Shaping a two-helix minibinder against an anaerobic ribonucleoside-triphosphate reductase activating protein

The starting design is a 64-residue minibinder whose two helices rest mostly on loops of its target, the anaerobic ribonucleoside-triphosphate reductase activating protein of Sinomicrobium pectinilyticum. All structures and changes in binding described here are computed, not measured.

Target sequence: MRNIYSITPFTLLDYPGYPACIIWFAGCNMRCSYCYNPDIVLGKGRLTYAGALDFLRSRRGLLEGVVLSGGECLLHTSVLEFASRVKDLGFLIKVDTNGSRPDVLKALVEESLADYVSLDFKALPDREIAVTGGEYFEDFSKCLNLLLDGSVTFEVRTTVHSGLLQSHDLLRMSFFLAQKGYSGVYYLQKFQRNVLTLGEPGPDREGIDLAALEASPLSIQIRG

Starting design: MTIVERIIKFLKDELTKVEEKLHRRAREGINDDETRRLKRLEERLMYALFAFIIIKKVLDELNQ

The predicted pose of the binder on its target:
Amino acid sequence: MRNIYSITPFTLLDYPGYPACIIWFAGCNMRCSYCYNPDIVLGKGRLTYAGALDFLRSRRGLLEGVVLSGGECLLHTSVLEFASRVKDLGFLIKVDTNGSRPDVLKALVEESLADYVSLDFKALPDREIAVTGGEYFEDFSKCLNLLLDGSVTFEVRTTVHSGLLQSHDLLRMSFFLAQKGYSGVYYLQKFQRNVLTLGEPGPDREGIDLAALEASPLSIQIRG
Amino acid sequence: MTIVERIIKFLKDELTKVEEKLHRRAREGINDDETRRLKRLEERLMYALFAFIIIKKVLDELNQ
């Protein structure tokens, strides 16, 4: 079974402070127009778990972390067994997720298979179809509650494109997070320009208006 | 810190800087000769870092 699209063999940025690799799982259940990984979202897996585990064995003692990412790695319930095998090799695991699979995330957390979670907050209900092509907010809310109620360190981040999310949308999203009890940094990532994307998001005409976000109850940090 | 530990820290710091430059260039859609140079530099720094991690482990074993 070939669930893995590719491996980024080294990063110091995607798991901050830890030399890590990124395992890019094939497929996603969302169709975000700004997604710059269309080949991963639409493509087939190219690597087996056994092949990825062989790579990780060759990096024991050199890498410290493994990032499970991709389109959406939690589409694959088999990720639970893979993560268990990765933990057995002695790696820290960071999970990147769009929050659409609270059942799989719950299992990862309960089995102590995730050391860090990056939870992507795509949009509030009034904008989610425009951003993702579907309705995922209820599942996202469940993932957020799960992480807030648990002990796993996590962060929330949002990719910003001015044609999809305005500053008032971002402000409302930050209040939602705070009302649920989130107190961490809310990361905003800039849309990538001049690259192939999954959809046609339109021109990104304006940057993030930080003055409009001053009313936010959260510390907001822009990446990119 | 030992000399080996200082070298490891230096290599991690330089790798982080190179990776940040590559991320900025990727966000702007830039894939020119400088991007290719930075990718090669990243690979060389990574292998240097791995070599010094191994050296440190050997030195630690010799001191037990």
């Amino acid at each position: 079974m070939r669930n893995i699209y590719s491996i980024t063999p080294f990063t110091l940025l995607d798991y901050p402070g830890y030399p890590a690799c990124i395992i890019w799982f094939a497929g996603c259940n969302m169709r975000c127009s700004y997604c710059y990984n269309p080949d991963i979202v639409l493509g087939k897996g190219r690597l087996t778990y056994a092949g990825a585990l062989d790579f990780l064995r060759s990096r024991r003692g050199l890498l410290e972390g493994v990032v499970l990412s991709g389109g959406e790695c939690l589409l694959h319930t088999s990720v639970l067994e893979f993560a268990s095998r990765v933990k057995d090799l002695g790696f820290l695991i960071k999970v990147d997720t769009n929050g659409s699979r609270p059942d799989v995330l719950k299992a990862l957390v309960e089995e102590s298979l995730a050391d860090y979670v990056s939870l992507d907050f795509k949009a509030l209900p009034d904008r989610e179809i425009a951003v993702t092509g579907g309705e995922y907010f209820e599942d996202f809310s469940k993932c957020l509650n799960l992480l807030l109620d648990g002990s796993v360190t996590f962060e929330v981040r949002t990719t910003v494109h001015s044609g999809l999310l305005q500053s008032h949308d971002l402000l409302r999203m930050s209040f939602f997070l705070a009302q649920k009890g989130y107190s961490g940094v809310y990361y905003l990532q800039k849309f990538q320009r001049n690259v192939l994307t999954l959809g046609e998001p339109g021109p990104d005409r304006e940057g993030i208006d930080l003055a409009a976000l001053e009313a936010s109850p959260l510390s907001i940090q822009i990446r990119g | 810190m030992t000399i080996v530990e200082r070298i490891i820290k230096f290599l991690k710091d330089e790798l982080t800087k190179v990776e940040e430059k590559l991320h900025r260039r990727a966000r702007e859609g830039i894939n020119d000769d400088e991007t290719r140079r930075l990718k090669r530099l990243e690979e060389r720094l990574m292998y240097a870092l791995f070599a010094f991690i191994i050296i440190k482990k050997v030195l630690d074993e010799l001191n037990q």

The binder's first helix runs along the target's loop from F10 to D14, and its far end reaches the target's Q192, R193, N194 and G224. The second helix covers a largely hydrophobic patch formed by the target's F10, L62 and L63, with R59 alongside. Each new design is built from the current lead and compared with it, beginning with this one.

1. What happens with E20R in the first helix and M46V in the second? The design is predicted to bind better and becomes the current lead, carrying both substitutions forward. R20 lies against the target's L13 as glutamate did, and V46 meets its F10 as methionine did, while the binder's K12 leaves the target's P19. The contacts do not explain the gain, though a positive charge may suit a loop bearing the acidic D14.

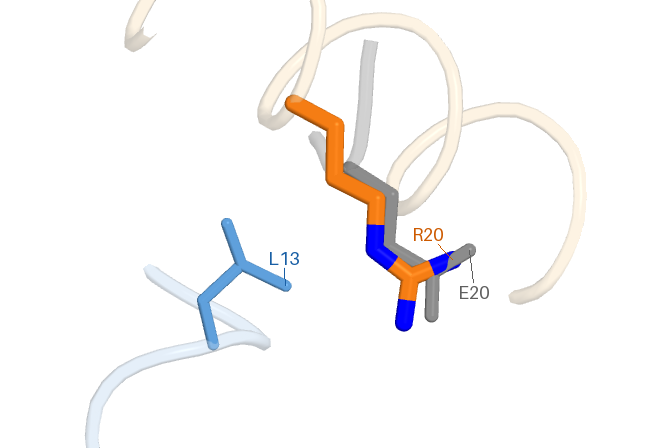
E20R beside the target's L13, with the old side chain in gray, the new one in orange and target residues in blue. These views use one predicted model apiece and draw its polar contacts as dashes; some don't hold up in repeat predictions, and the text doesn't count them.

2. How does the lead respond to T16F in the first helix and G29D in the connecting loop? It scores below its previous form, so neither is kept. F16 settles against the target's L13, which threonine only grazed, and D29 reaches the target's N194. However, the binder's R20 loses L13. The ring may displace that neighbor, or the loop may miss glycine's flexibility.

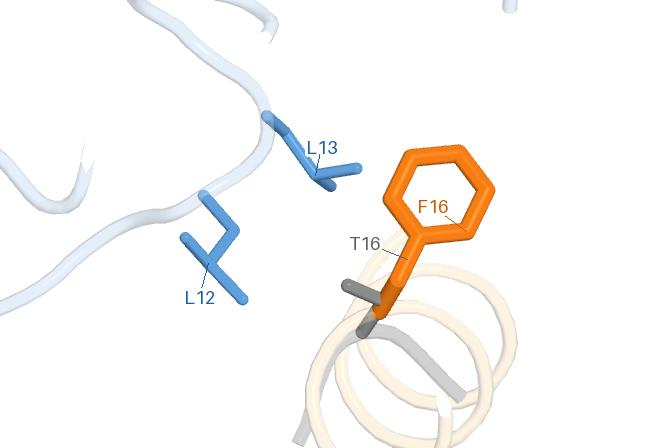
T16F with the target's L12 and L13.

3. What about K12E and E19G, both in the first helix? The predicted loss is large, and the lead stays. The design has no reliable placement on the target. In the lead, K12 touches the target's L12, while E19 hydrogen-bonds to its T11 and the backbone of L12. Glycine has no side chain to make those bonds and tends to loosen helices, a plausible cause, although the charge reversal at position 12 may contribute.

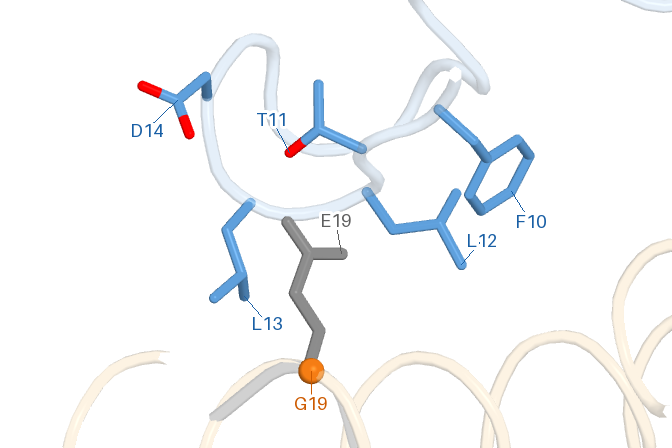
E19G, overlaid on the earlier design's pose, with the target's F10 through D14.

4. Where do R20G and R27H take the design? The modelled interaction gets weaker, and both are dropped. G20 hardly reaches the target's L13. H27 keeps the contact with the target's Q192 and adds G224 and a backbone hydrogen bond with R193. Since that end gains contacts, the cost may come from placing glycine within the helix and giving up its cover of L13.

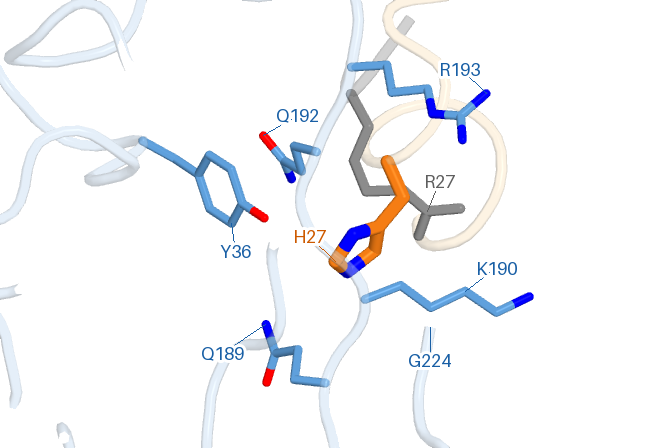
R27H among the target's Y36, Q189, K190, Q192, R193 and G224.

5. How do E28Q and V46L fare together? They score far below the current lead and are discarded. Q28 stays on the fringe of the target's R193, much like glutamate, and L46 still meets the target's F10. Nearby, though, the binder's F50 loses the target's F10 and R59. Leucine, one helical turn away, may nudge that ring out of position.

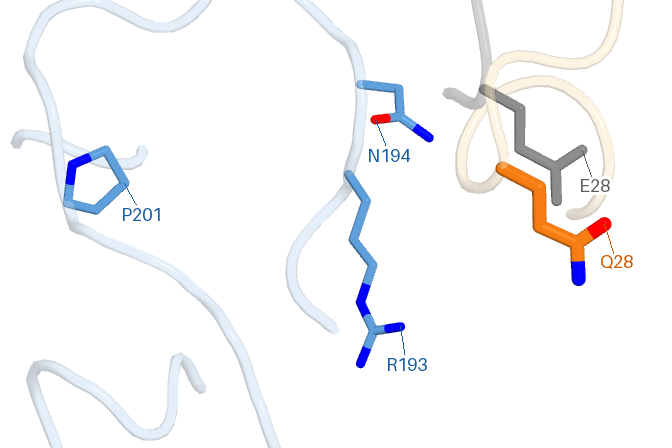
E28Q near the target's R193, N194 and P201.

6. What comes of T16I and H23K, on the same face of the first helix? There is a predicted gain, and both enter the current lead. I16 rests on the target's L12, which threonine only brushed. H23 had no consistent contact in the previous lead, whereas K23 lies along the target's L13 and forms a salt bridge with its D14. The binder's E19 also adds a hydrogen bond to the L13 backbone. Hydrophobic contact and charge pairing could each help.

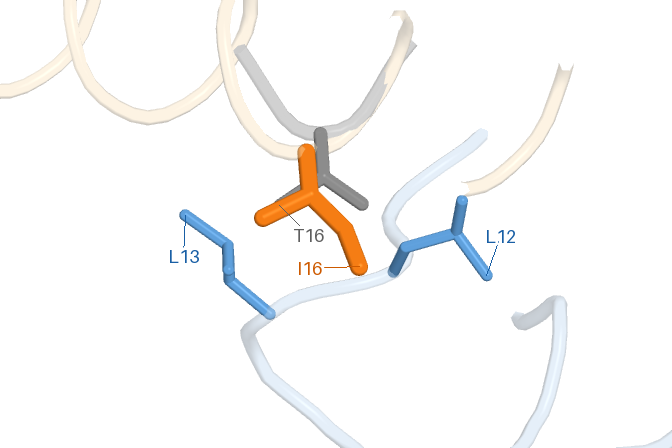
T16I beside the target's L12 and L13.

7. What is the effect of E28M with V46F? This design is predicted to bind much worse and is set aside. The backbone hydrogen bond between position 28 and the target's N194 disappears, leaving M28 only skimming R193. F46 still contacts the target's F10. As in design 5, both positions change, so either losing the glutamate or reshaping position 46 could be responsible.

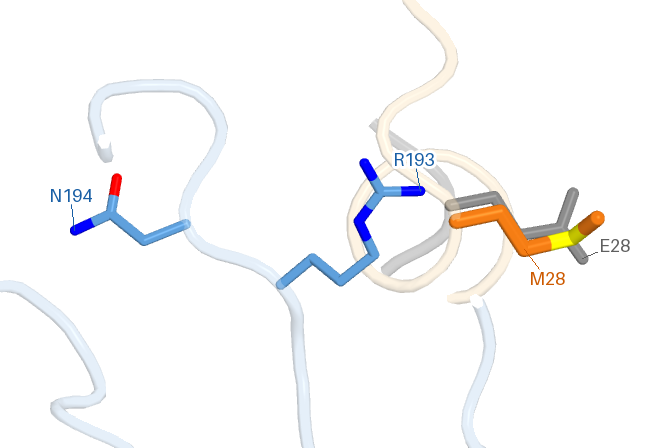
E28M near the target's R193 and N194.

8. What follows from the adjacent substitutions E19D and R20M? The modelled interaction gets much weaker, leaving the lead unchanged. M20 preserves the contact with the target's L13. D19 touches L13 too, but loses the hydrogen bonds to the target's T11 and the backbone of L12 and L13. Aspartate has the same charge as glutamate and is one carbon shorter, which suggests that reach matters here.

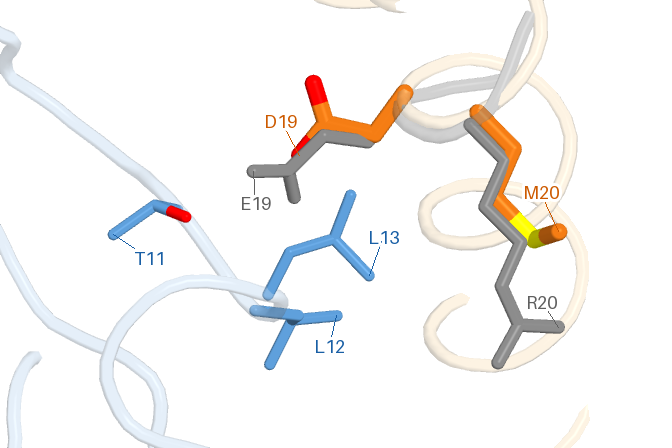
E19D and R20M with the target's T11, L12 and L13.

9. How does the first helix take L15K and E19Y? The result is a large predicted loss, and neither is retained. No dependable bound arrangement emerges. Lysine puts a charge where L15 sat against the target's hydrophobic F10 and L12, and tyrosine puts a bulky ring where a carboxylate accepted hydrogen bonds. Either could unsettle the interface.

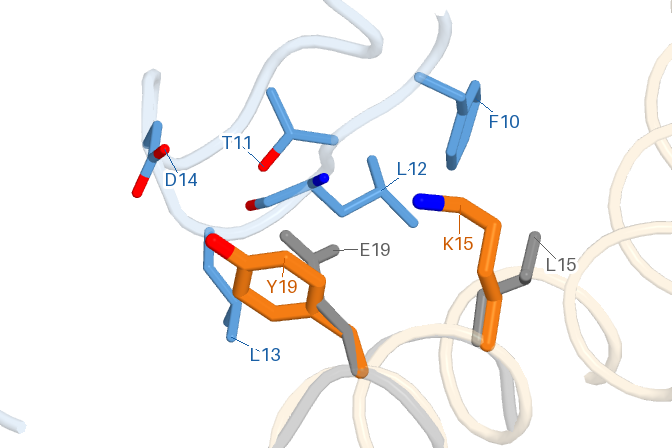
E19Y and L15K, overlaid on the earlier design's pose, with the target's F10 through D14.

10. And R27Y combined with F50L? The design scores far below the lead, which stands. Its position on the target is uncertain, so only the old contacts offer clues. R27 lies along the target's K190 and Q192 and hydrogen-bonds to the backbone of G224, while F50 spans the target's F10, R59, L62 and L63. Altering both may loosen the two helices at once.

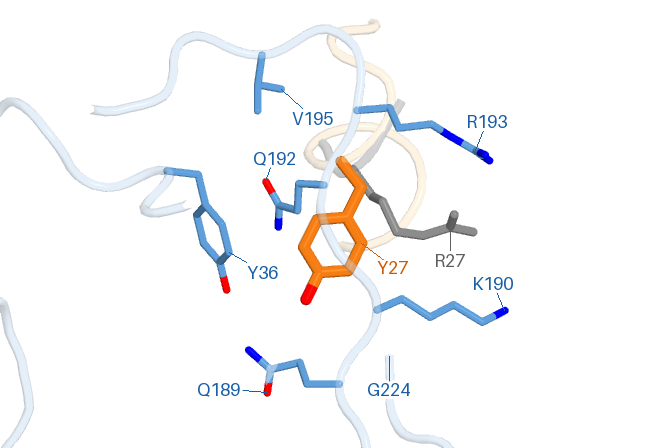
R27Y, overlaid on the earlier design's pose, with the target's Y36, Q189, K190, Q192, R193, V195 and G224.

11. What do E19Q and F50V do? Predicted binding is much worse, and the pair is dropped. Q19 hydrogen-bonds to the backbone of the target's F10 and L12, but the bonds to T11 and the L13 backbone are gone. V50 retains only the target's L62, and the binder's K23 slips off the target's L13. An amide apparently rearranges the bonding pattern, and valine seems too small to cover the patch.

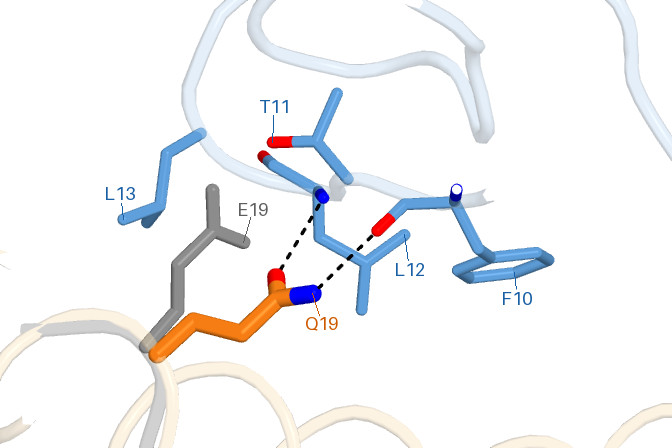
E19Q with the target's F10, T11, L12 and L13.

12. How does the design fare with K23I and F50I? The predicted loss is large, so the lead keeps its lysine and phenylalanine. The model cannot place this binder with any certainty. I23 has no charge to pair with the target's D14, and I50 lacks the broad ring that reached from the target's F10 to L63. Both changes are plausible causes.

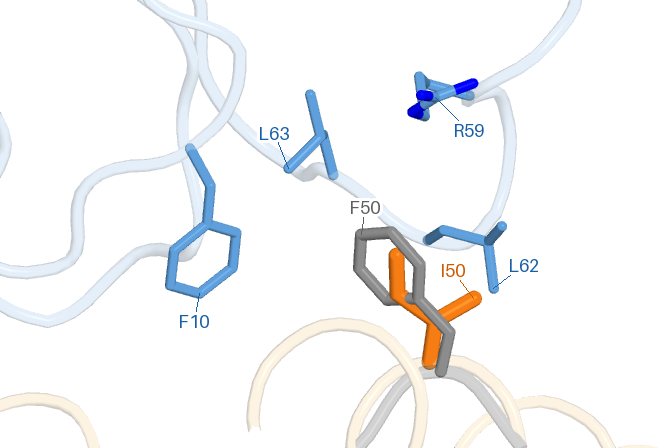
F50I, overlaid on the earlier design's pose, with the target's F10, R59, L62 and L63.

13. What if the second helix receives V46A and F50L? The modelled interaction gets far weaker, and neither substitution is carried on. Again there is no trustworthy bound structure. Both original side chains touch the target's F10, so shrinking them together probably leaves its ring poorly covered.

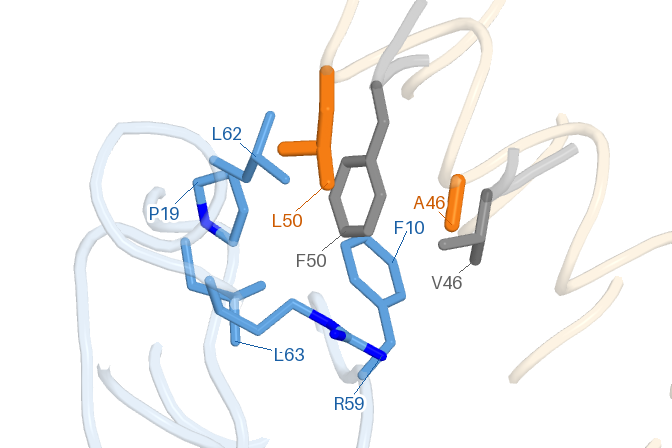
F50L and V46A with the target's F10, P19, R59, L62 and L63.

14. What happens with a pair of threonines, E19T and R20T? This design scores far below the current lead and is not kept. T19 touches the target's L13 but makes none of glutamate's hydrogen bonds, and T20 only grazes L13. Threonine is polar, but probably too short to reach the same partners, and its branched shape is less favorable in a helix.

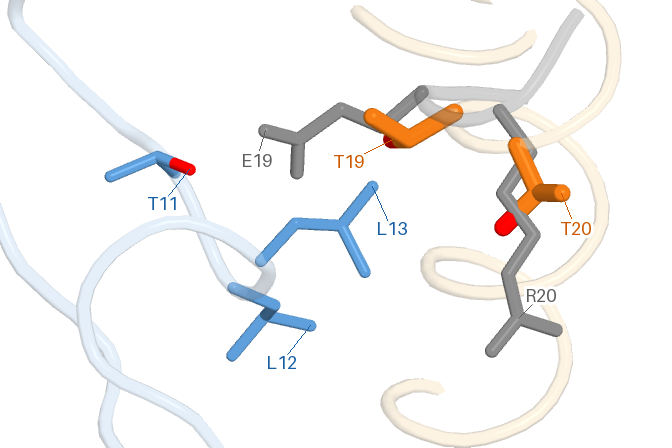
E19T and R20T with the target's T11, L12 and L13.

15. How about L15I in the first helix and E42F in the second? The design is predicted to bind better and takes over as the current lead with both. I15 keeps leucine's contacts with the target's F10 and L12. F42 joins the hydrophobic cluster around F10, where glutamate had no lasting contact. Farther away, the binder's R27 rests against the target's G224, and its G29 gains a backbone hydrogen bond with the target's R193. The added ring is an attractive explanation, though its effect is not isolated.

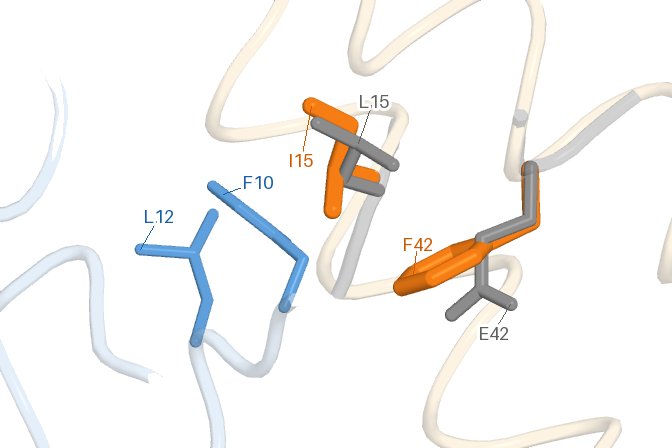
L15I and E42F with the target's F10 and L12.

16. What results from R27K and F42R? There is a large predicted loss, and the lead holds. K27 keeps only the target's Q192, giving up K190, R193 and G224. R42 still touches the target's F10 and even hydrogen-bonds to its backbone, but the binder's K23 loses the target's L13 and D14, and its E19 loses the bond to the L13 backbone. Arginine's reach at 27, the nonpolar ring at 42, or both may help seat the first helix.

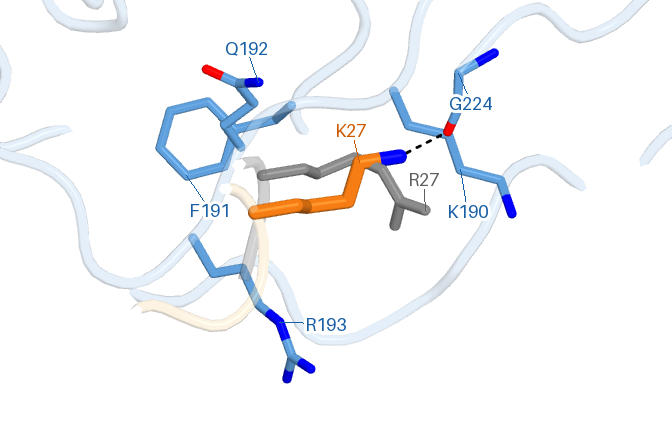
R27K with the target's K190, F191, Q192, R193 and G224.

The best design overall is design 15, which carries L15I, T16I, E20R, H23K, E42F and M46V. It is predicted to bind much better than the starting design, and its interface is modelled with confidence.

Final design: MTIVERIIKFLKDEIIKVERKLKRRAREGINDDETRRLKRLFERLVYALFAFIIIKKVLDELNQ

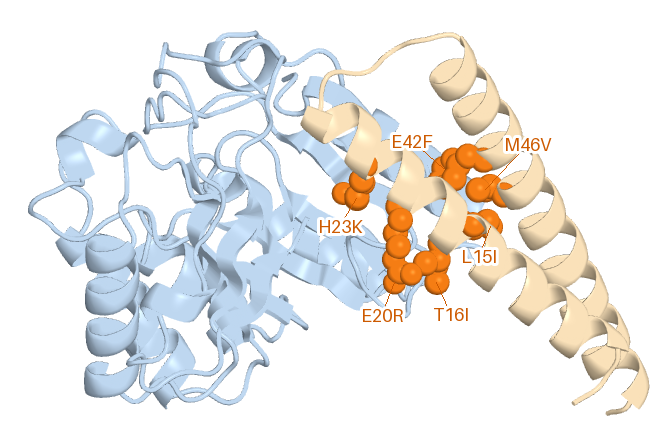
The final complex, with the target in pale blue, the binder in pale orange and side chains that differ from the start as orange spheres.

What does this target want from a binder? Because substitutions come in pairs, each preference is an inference. The predictions favor hydrophobic cover for the target's F10 and L12, supplied by the binder's I15, I16, F42, V46 and L49. They favor a broad ring at binder position 50, spanning the target's F10, R59, L62 and L63, with I53 and I54 also covering L62.

Along the first helix, the predictions favor glutamate at 19 for hydrogen bonds to the target's T11 and neighboring backbone, a long side chain such as arginine at 20 over the target's L13, and lysine at 23 to pair with its D14. At the far end, they favor keeping R27, E28 and G29 against the target's K190, Q192 to N194 and G224.

Above all, they argue against replacing the binder's E19 or shrinking its F50, since every design that does either shows a large predicted loss. They also discourage glycine within the first helix, charge at 15 or 42, and exchanging V46 for leucine, phenylalanine or alanine.